# A helical minibinder on an archaeal peptidyl-tRNA hydrolase

The binder covered a surface of peptidyl-tRNA hydrolase from a Candidatus Bathyarchaeota archaeon where tryptophan, leucine and proline lay among arginines and lysines. Its 67 residues met this surface with two helices. All structures and binding effects described here were computed rather than measured.

Target sequence: MTEHSECKYKMAIVIRQDLKMGKGKICAQVGHASVSASETARKERNSWWKRWIEEGQCKVVLKVSSEDELLKLESKARRLGLPTTMVRDRGLTQLRPNTLTCIAIGPGPIRTVDTITGQLRLL

Starting binder sequence: GNKLSREERQELEEELAALKELKAFHEEEYREYAADPDGAPSAAEVKRFIEEIQARIDAVEEELANQ

The predicted pose of the binder on its target:
Amino acid sequence: MTEHSECKYKMAIVIRQDLKMGKGKICAQVGHASVSASETARKERNSWWKRWIEEGQCKVVLKVSSEDELLKLESKARRLGLPTTMVRDRGLTQLRPNTLTCIAIGPGPIRTVDTITGQLRLL
Amino acid sequence: GNKLSREERQELEEELAALKELKAFHEEEYREYAADPDGAPSAAEVKRFIEEIQARIDAVEEELANQ
Repeated sequence: MTEHSECKYKMAIVIRQDLKMGKGKICAQVGHASVSASETARKERNSWWKRWIEEGQCKVVLKVSSEDELLKLESKARRLGLPTTMVRDRGLTQLRPNTLTCIAIGPGPIRTVDTITGQLRLL
Repeated sequence: GNKLSREERQELEEELAALKELKAFHEEEYREYAADPDGAPSAAEVKRFIEEIQARIDAVEEELANQ
């Protein structure tokens, strides 16, 4: 069995490329998003979370160019019943305090996550 | 009023299609758990989620019908 053929559940993390965050900052934000989204799913969609954990925590990291695009994705995900997580910078960088830097969608059924994020480009 | 724009209607139709596909995914998942000797608690959870999805489908269909 291959790793990607075994995943029925995935998490999509969507980063604002327009903020021009450095590699280290992006990695820290993705790490934050992964942990927070996993905890949210464990509480709100426990069966999805269990499957996602068992399958190896399949993730993709994607990019958008604005805060408005993130907010639209979050709204669509919530209407489909997917867990969502917003990550805001606390002012430890050159960004303004409380800047929305990325969101996580899921973990959730892969086709449903793809409905929201499938047209986005990989980071 | 509350008339839907062309874009708002298109987004609702896309949402409806995604909800119907999500429902079908979980109907297959339900059948898998229901066939598993140890699967009854998971089947019950998935059945409740299918009911939640159906309620969202009904709401979106009602919104589309009322324009």

Each mutant carried one or two binder substitutions and was compared with the reference, the best design up to that point.

## The basic residues at the rim

If E were changed to I at position 15, in the first helix, binding would probably be improved. The glutamate had formed a salt bridge with target R79, whereas isoleucine packed against both K76 and R79, whose long aliphatic stems can accommodate a nonpolar neighbour. Binder E14 also paired with K76, and binder R56 reached the target's R78 backbone and G81. This mutant became the reference.

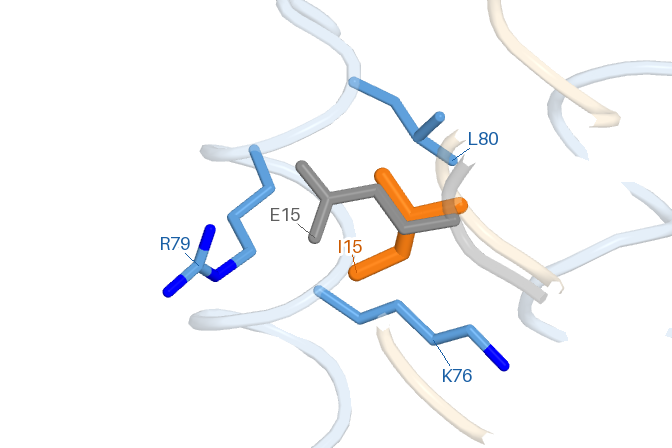
E to I at position 15 near target K76, R79 and L80, with the old side chain gray, the new one orange and target residues blue. Here and below, any dashes link polar atoms that lie close in one sampled model; a bond that most other predictions lack is treated as absent in the text.

Against the reference, E to L at position 29 with E to K at position 63 likely lost on binding. Leucine, like the glutamate before it, only grazed target Y9 and R51, while lysine gave up a salt bridge to target R79. Charge reversal there was a plausible cost, though neither substitution was isolated.

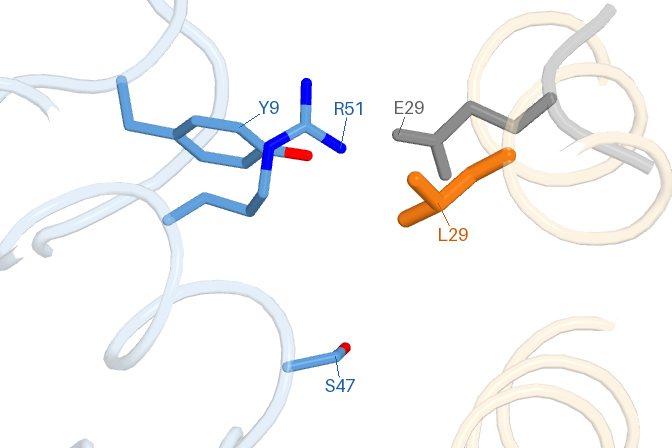
E to L at position 29, with target Y9, S47 and R51.

Predicted binding, given E to Q at position 11 and E to D at position 45, dropped sharply. The mutant could not be placed reliably on the target. Binder E11 had only brushed target K76 and binder E45 had no lasting partner, so the contacts did not explain the loss.

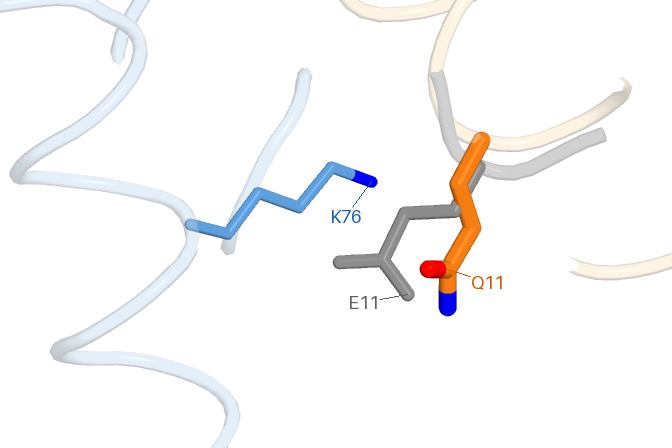
E to Q at position 11, beside target K76.

## The surface around G81, P109 and W48

If R were changed to F at position 56, in the second helix, binding would probably be severely compromised. The arginine, although near the like charge of target R45, had hydrogen-bonded to the R78 backbone and packed on G81. Phenylalanine cannot donate that bond, which may partly explain why no dependable complex emerged.

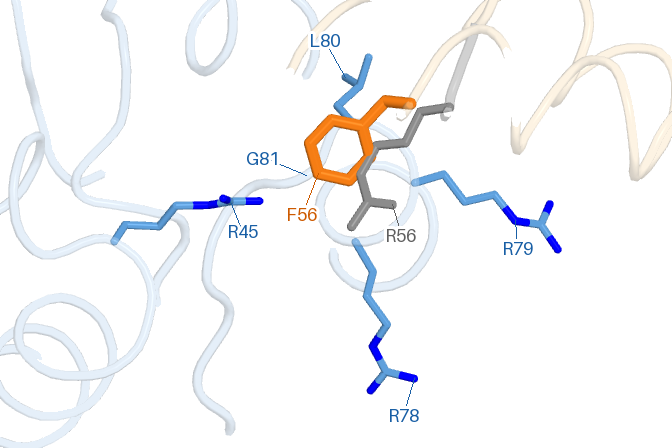
R to F at position 56, with target R45, R78 and G81.

Against the reference, L to M at position 22 likely tied on binding. Leucine had rested on target P109, and the flexible methionine also reached W48 and T112. Elsewhere, binder E45 gained a backbone hydrogen bond and binder R56 lost one. The wider reach brought no evident advantage, and leucine stayed.

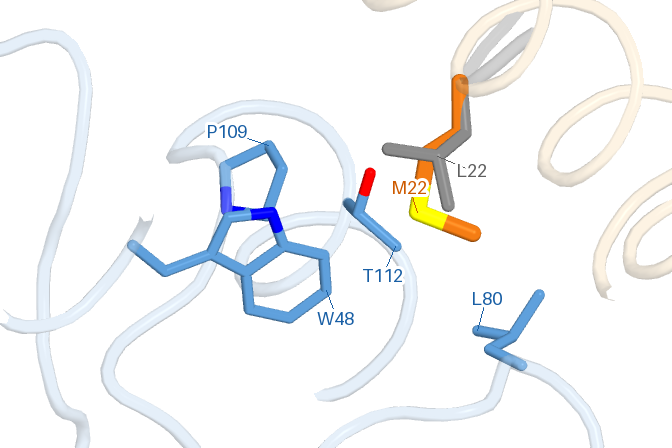
L to M at position 22, with target W48, P109 and T112.

Modelled binding, given H to R at position 26, fell steeply. Histidine had both packed against target W48 and hydrogen-bonded to it, whereas the mutant found no convincing placement. Arginine was perhaps too long for the site, or too positive for so basic a surface.

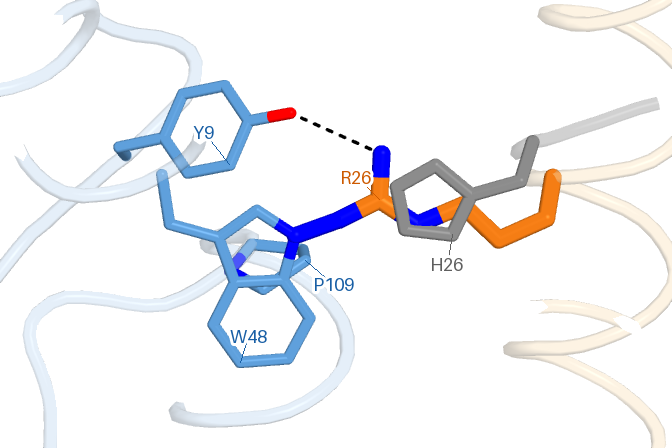
H to R at position 26, with target Y9, W48 and P109.

## The L80 patch and its flanks

If L were changed to I at position 19 and E to D at position 63, binding would probably be much weaker. Binder L19 had packed on target L80, and binder E63 had paired with R79. The mutant's orientation was uncertain, suggesting that branching or reach mattered at one or both positions even with the chemistry preserved.

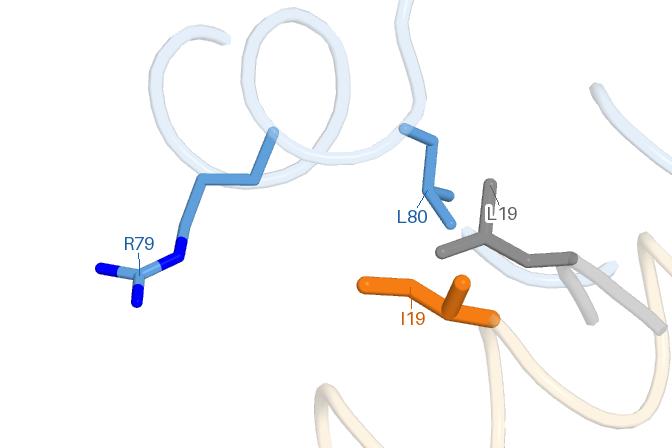
L to I at position 19, with target R79 and L80.

Against the reference, E to A at position 11 likely lost on binding. The glutamate's faint contact with target K76 disappeared. So small a contact hardly explained the result, though the negative charge may have complemented the basic surface from a distance.

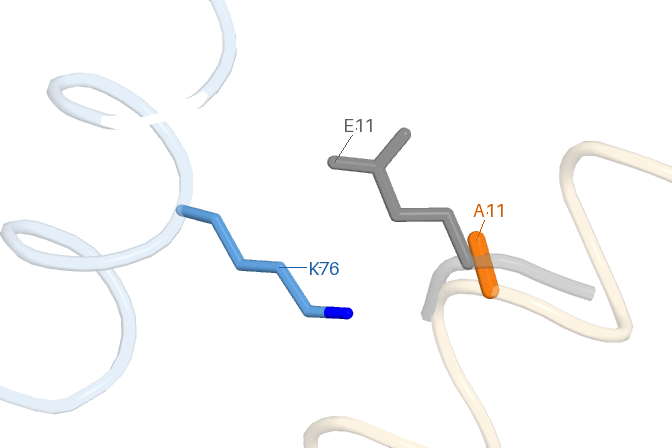
E to A at position 11, beside target K76.

Computed binding, given L to K at position 19 and E to Q at position 63, dropped heavily, with no trustworthy arrangement of the two chains. A charge replaced the leucine that had covered target L80, and an amide replaced the acid paired with R79. Either could have been responsible.

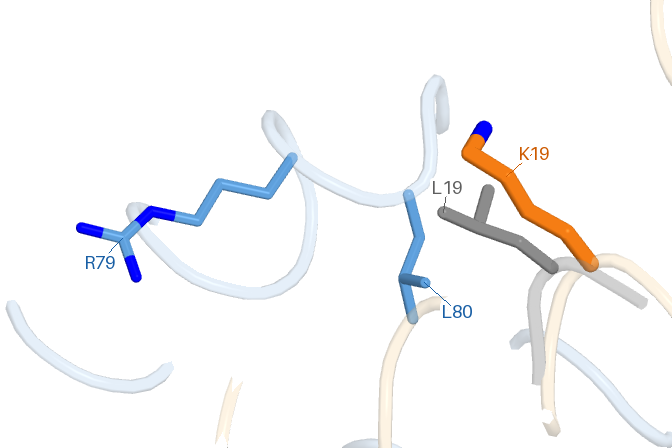
L to K at position 19, with target R79 and L80.

## The face of the second helix

If E were changed to Q at position 45, binding would probably be compromised. The glutamate had held no steady contact, and glutamine merely skimmed target N46 and S47, while binder R56 lost its bond to the target's R78 backbone. Removing an acid again may have weakened the overall electrostatic attraction.

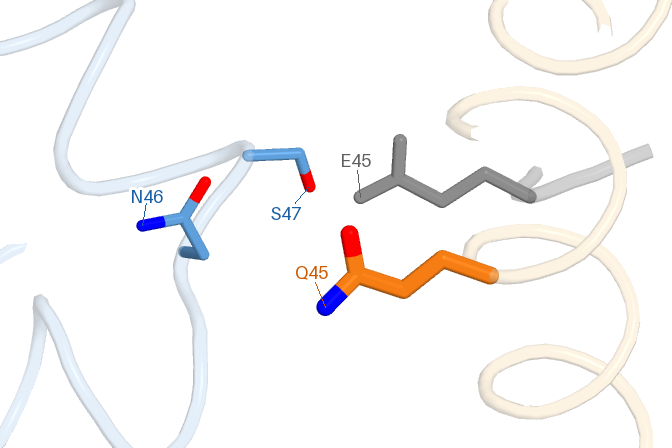
E to Q at position 45, with target N46 and S47.

Against the reference, R to E at position 56 likely lost on binding. Glutamate formed a salt bridge with target R79 and removed the like-charge pairing with R45, but gave up the R78 backbone bond and the packing on G81. As with phenylalanine, those contacts seemed hard to replace.

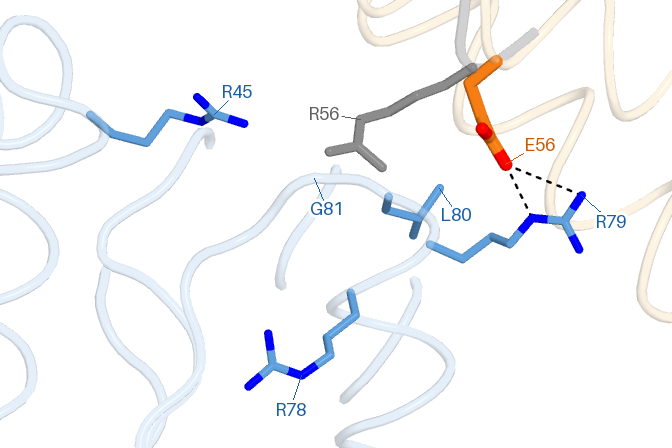
R to E at position 56, with target R45, R78, R79 and G81.

Predicted binding, given F to N at position 49, rose. Phenylalanine had lain against target R45, whereas asparagine hydrogen-bonded to S47. A small amide apparently suited this polar stretch better than a bulky ring, and the mutant became the reference.

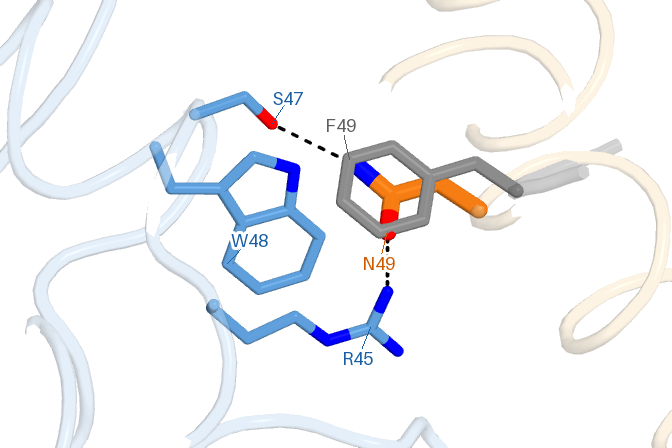
F to N at position 49, with target R45, S47 and W48.

## The span from Y9 and K50 to R111 and K76

If L were changed to I at position 22 and E to D at position 29, binding would probably be badly compromised. In this reference, binder L22 packed on target W48 and P109, while binder E29 hydrogen-bonded to Y9 and paired with R51. No credible complex was obtained, possibly because isoleucine fitted poorly or aspartate fell short.

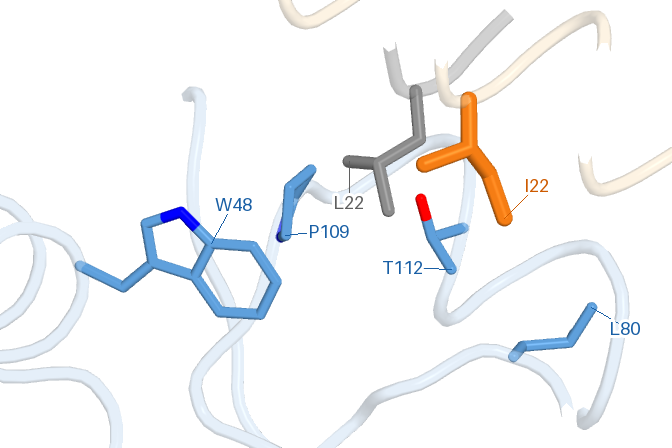
L to I at position 22, with target W48 and P109.

Against the reference, I to M at position 15 likely lost on binding by a wide margin. Methionine kept the packing on target R79 and L80 but left K76, and binder E14 lost its salt bridge to that lysine. The starting glutamate had also lacked the K76 contacts, so they did not fully explain so large a fall.

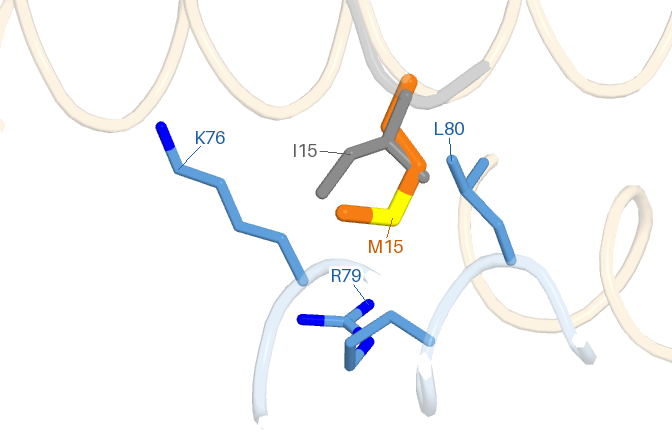
I to M at position 15, with target K76, R79 and L80.

Modelled binding, given H to Q at position 26 and S to D at position 42, rose. Glutamine preserved histidine's packing and hydrogen bond with target W48. Aspartate formed a salt bridge with target K50, where serine had had no stable partner. Binder E45 settled onto the target's N46 and S47 backbone, while binder N49 released S47. The new ion pair was a plausible contributor, but neither substitution was tested alone. Both entered the reference.

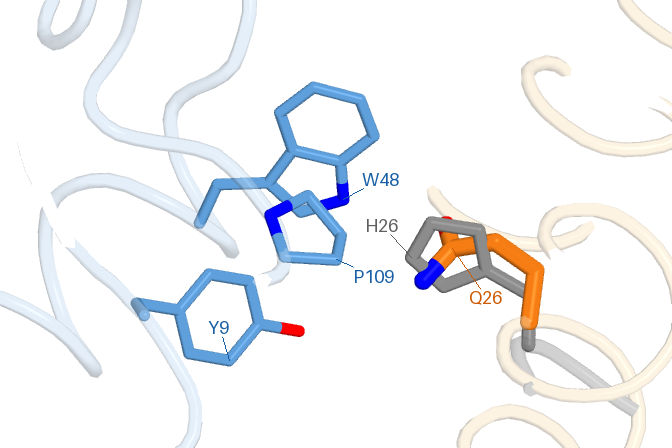
H to Q at position 26, with target Y9, W48 and P109.

If E were changed to D at position 21, binding would probably be about the same. Aspartate lost the packing on target R111 but kept the salt bridge, suggesting that charge mattered more than length here. Glutamate was retained.

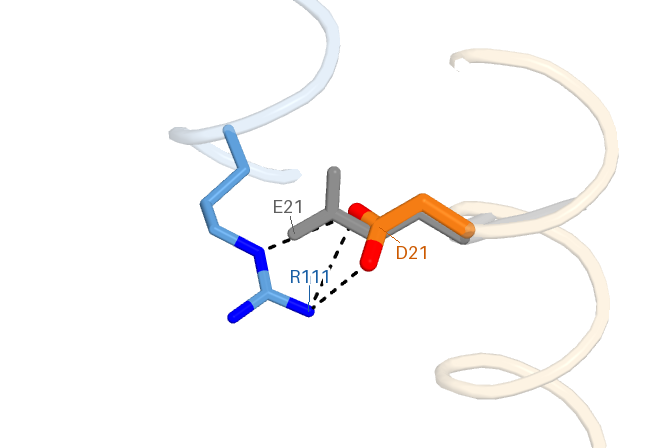
E to D at position 21, beside target R111.

Against the reference, E to R at position 11 with E to L at position 29 likely lost heavily on binding, and the mutant's position could not be established. Arginine brought a positive charge near target K76, while leucine could reproduce neither the hydrogen bond to Y9 nor the salt bridge to R51. Their separate costs were unresolved.

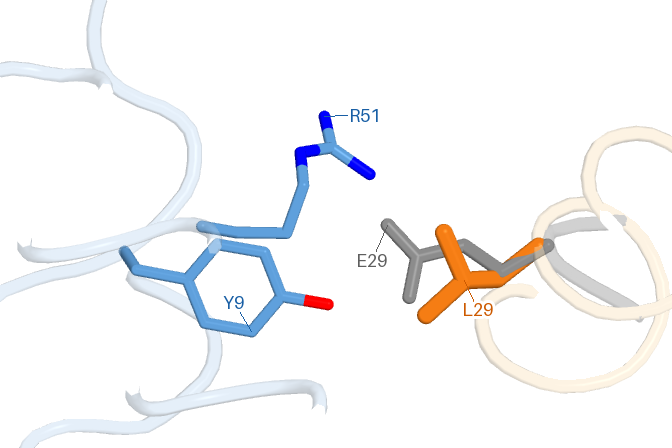
E to L at position 29, with target Y9 and R51 and the mutant overlaid on the earlier design's pose.

Computed binding, given I to E at position 15, stayed about level. This reversion traded packing on target K76 for a salt bridge with R79. Binder A18 gained contact with L80, and binder R56 left G81 while gaining a bond to the R79 backbone. Isoleucine was kept, although its earlier advantage was not evident in this background.

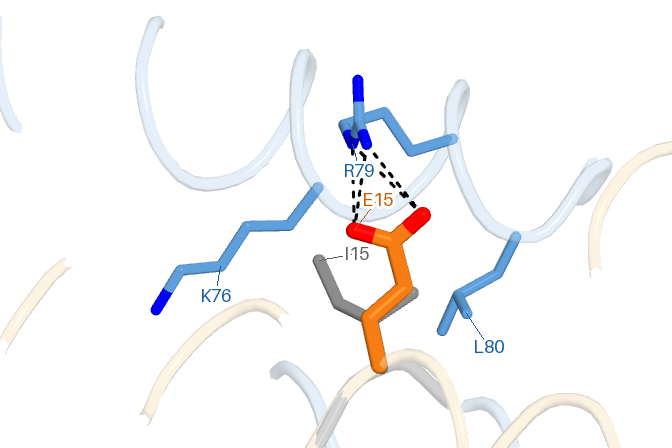
I to E at position 15, with target K76, R79 and L80.

## The whole interface

The best design carried E to I at position 15, H to Q at position 26, S to D at position 42 and F to N at position 49. It was predicted to bind far better than the start, with a confidently modelled interface.

Final binder sequence: GNKLSREERQELEEILAALKELKAFQEEEYREYAADPDGAPDAAEVKRNIEEIQARIDAVEEELANQ

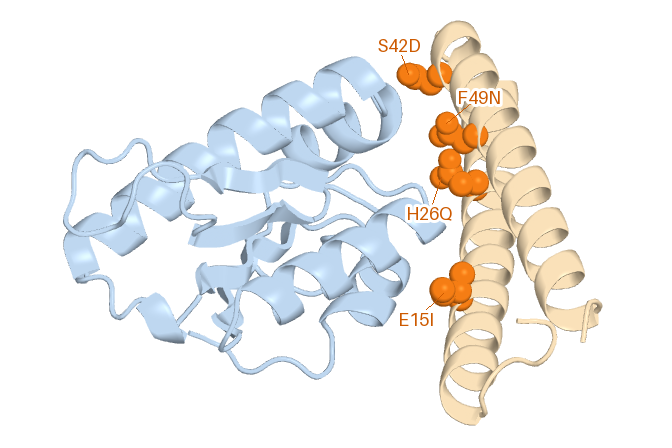
The final complex, with the target pale blue, the binder pale orange and side chains that differ from the start as orange spheres.

The predictions favored a nonpolar strip on the binder's first helix: L19 on target L80, leucine or methionine at 22 on P109, and the unvaried F25 on K8, Y9 and P109. Position 15 accepted isoleucine or glutamate, and position 26 suited glutamine or histidine, able to pack on and hydrogen-bond to target W48.

Around that strip, the preferred designs offered acids to the target's bases: binder E14 to K76, E or D at 21 to R111, E29 to R51, D42 to K50, E52 to R45 and E63 to R79. Position 56 favored arginine, which reached the target backbone, and position 49 a small amide, finally bonded to target R45.

The computed results argued against methionine at 15, arginine at 26, phenylalanine or glutamate at 56, and removing the acids at 11 or 45. More tentatively, since the evidence came only from paired substitutions, they discouraged isoleucine at 19 or 22, lysine at 19, and shortening or replacing the glutamates at 29 and 63.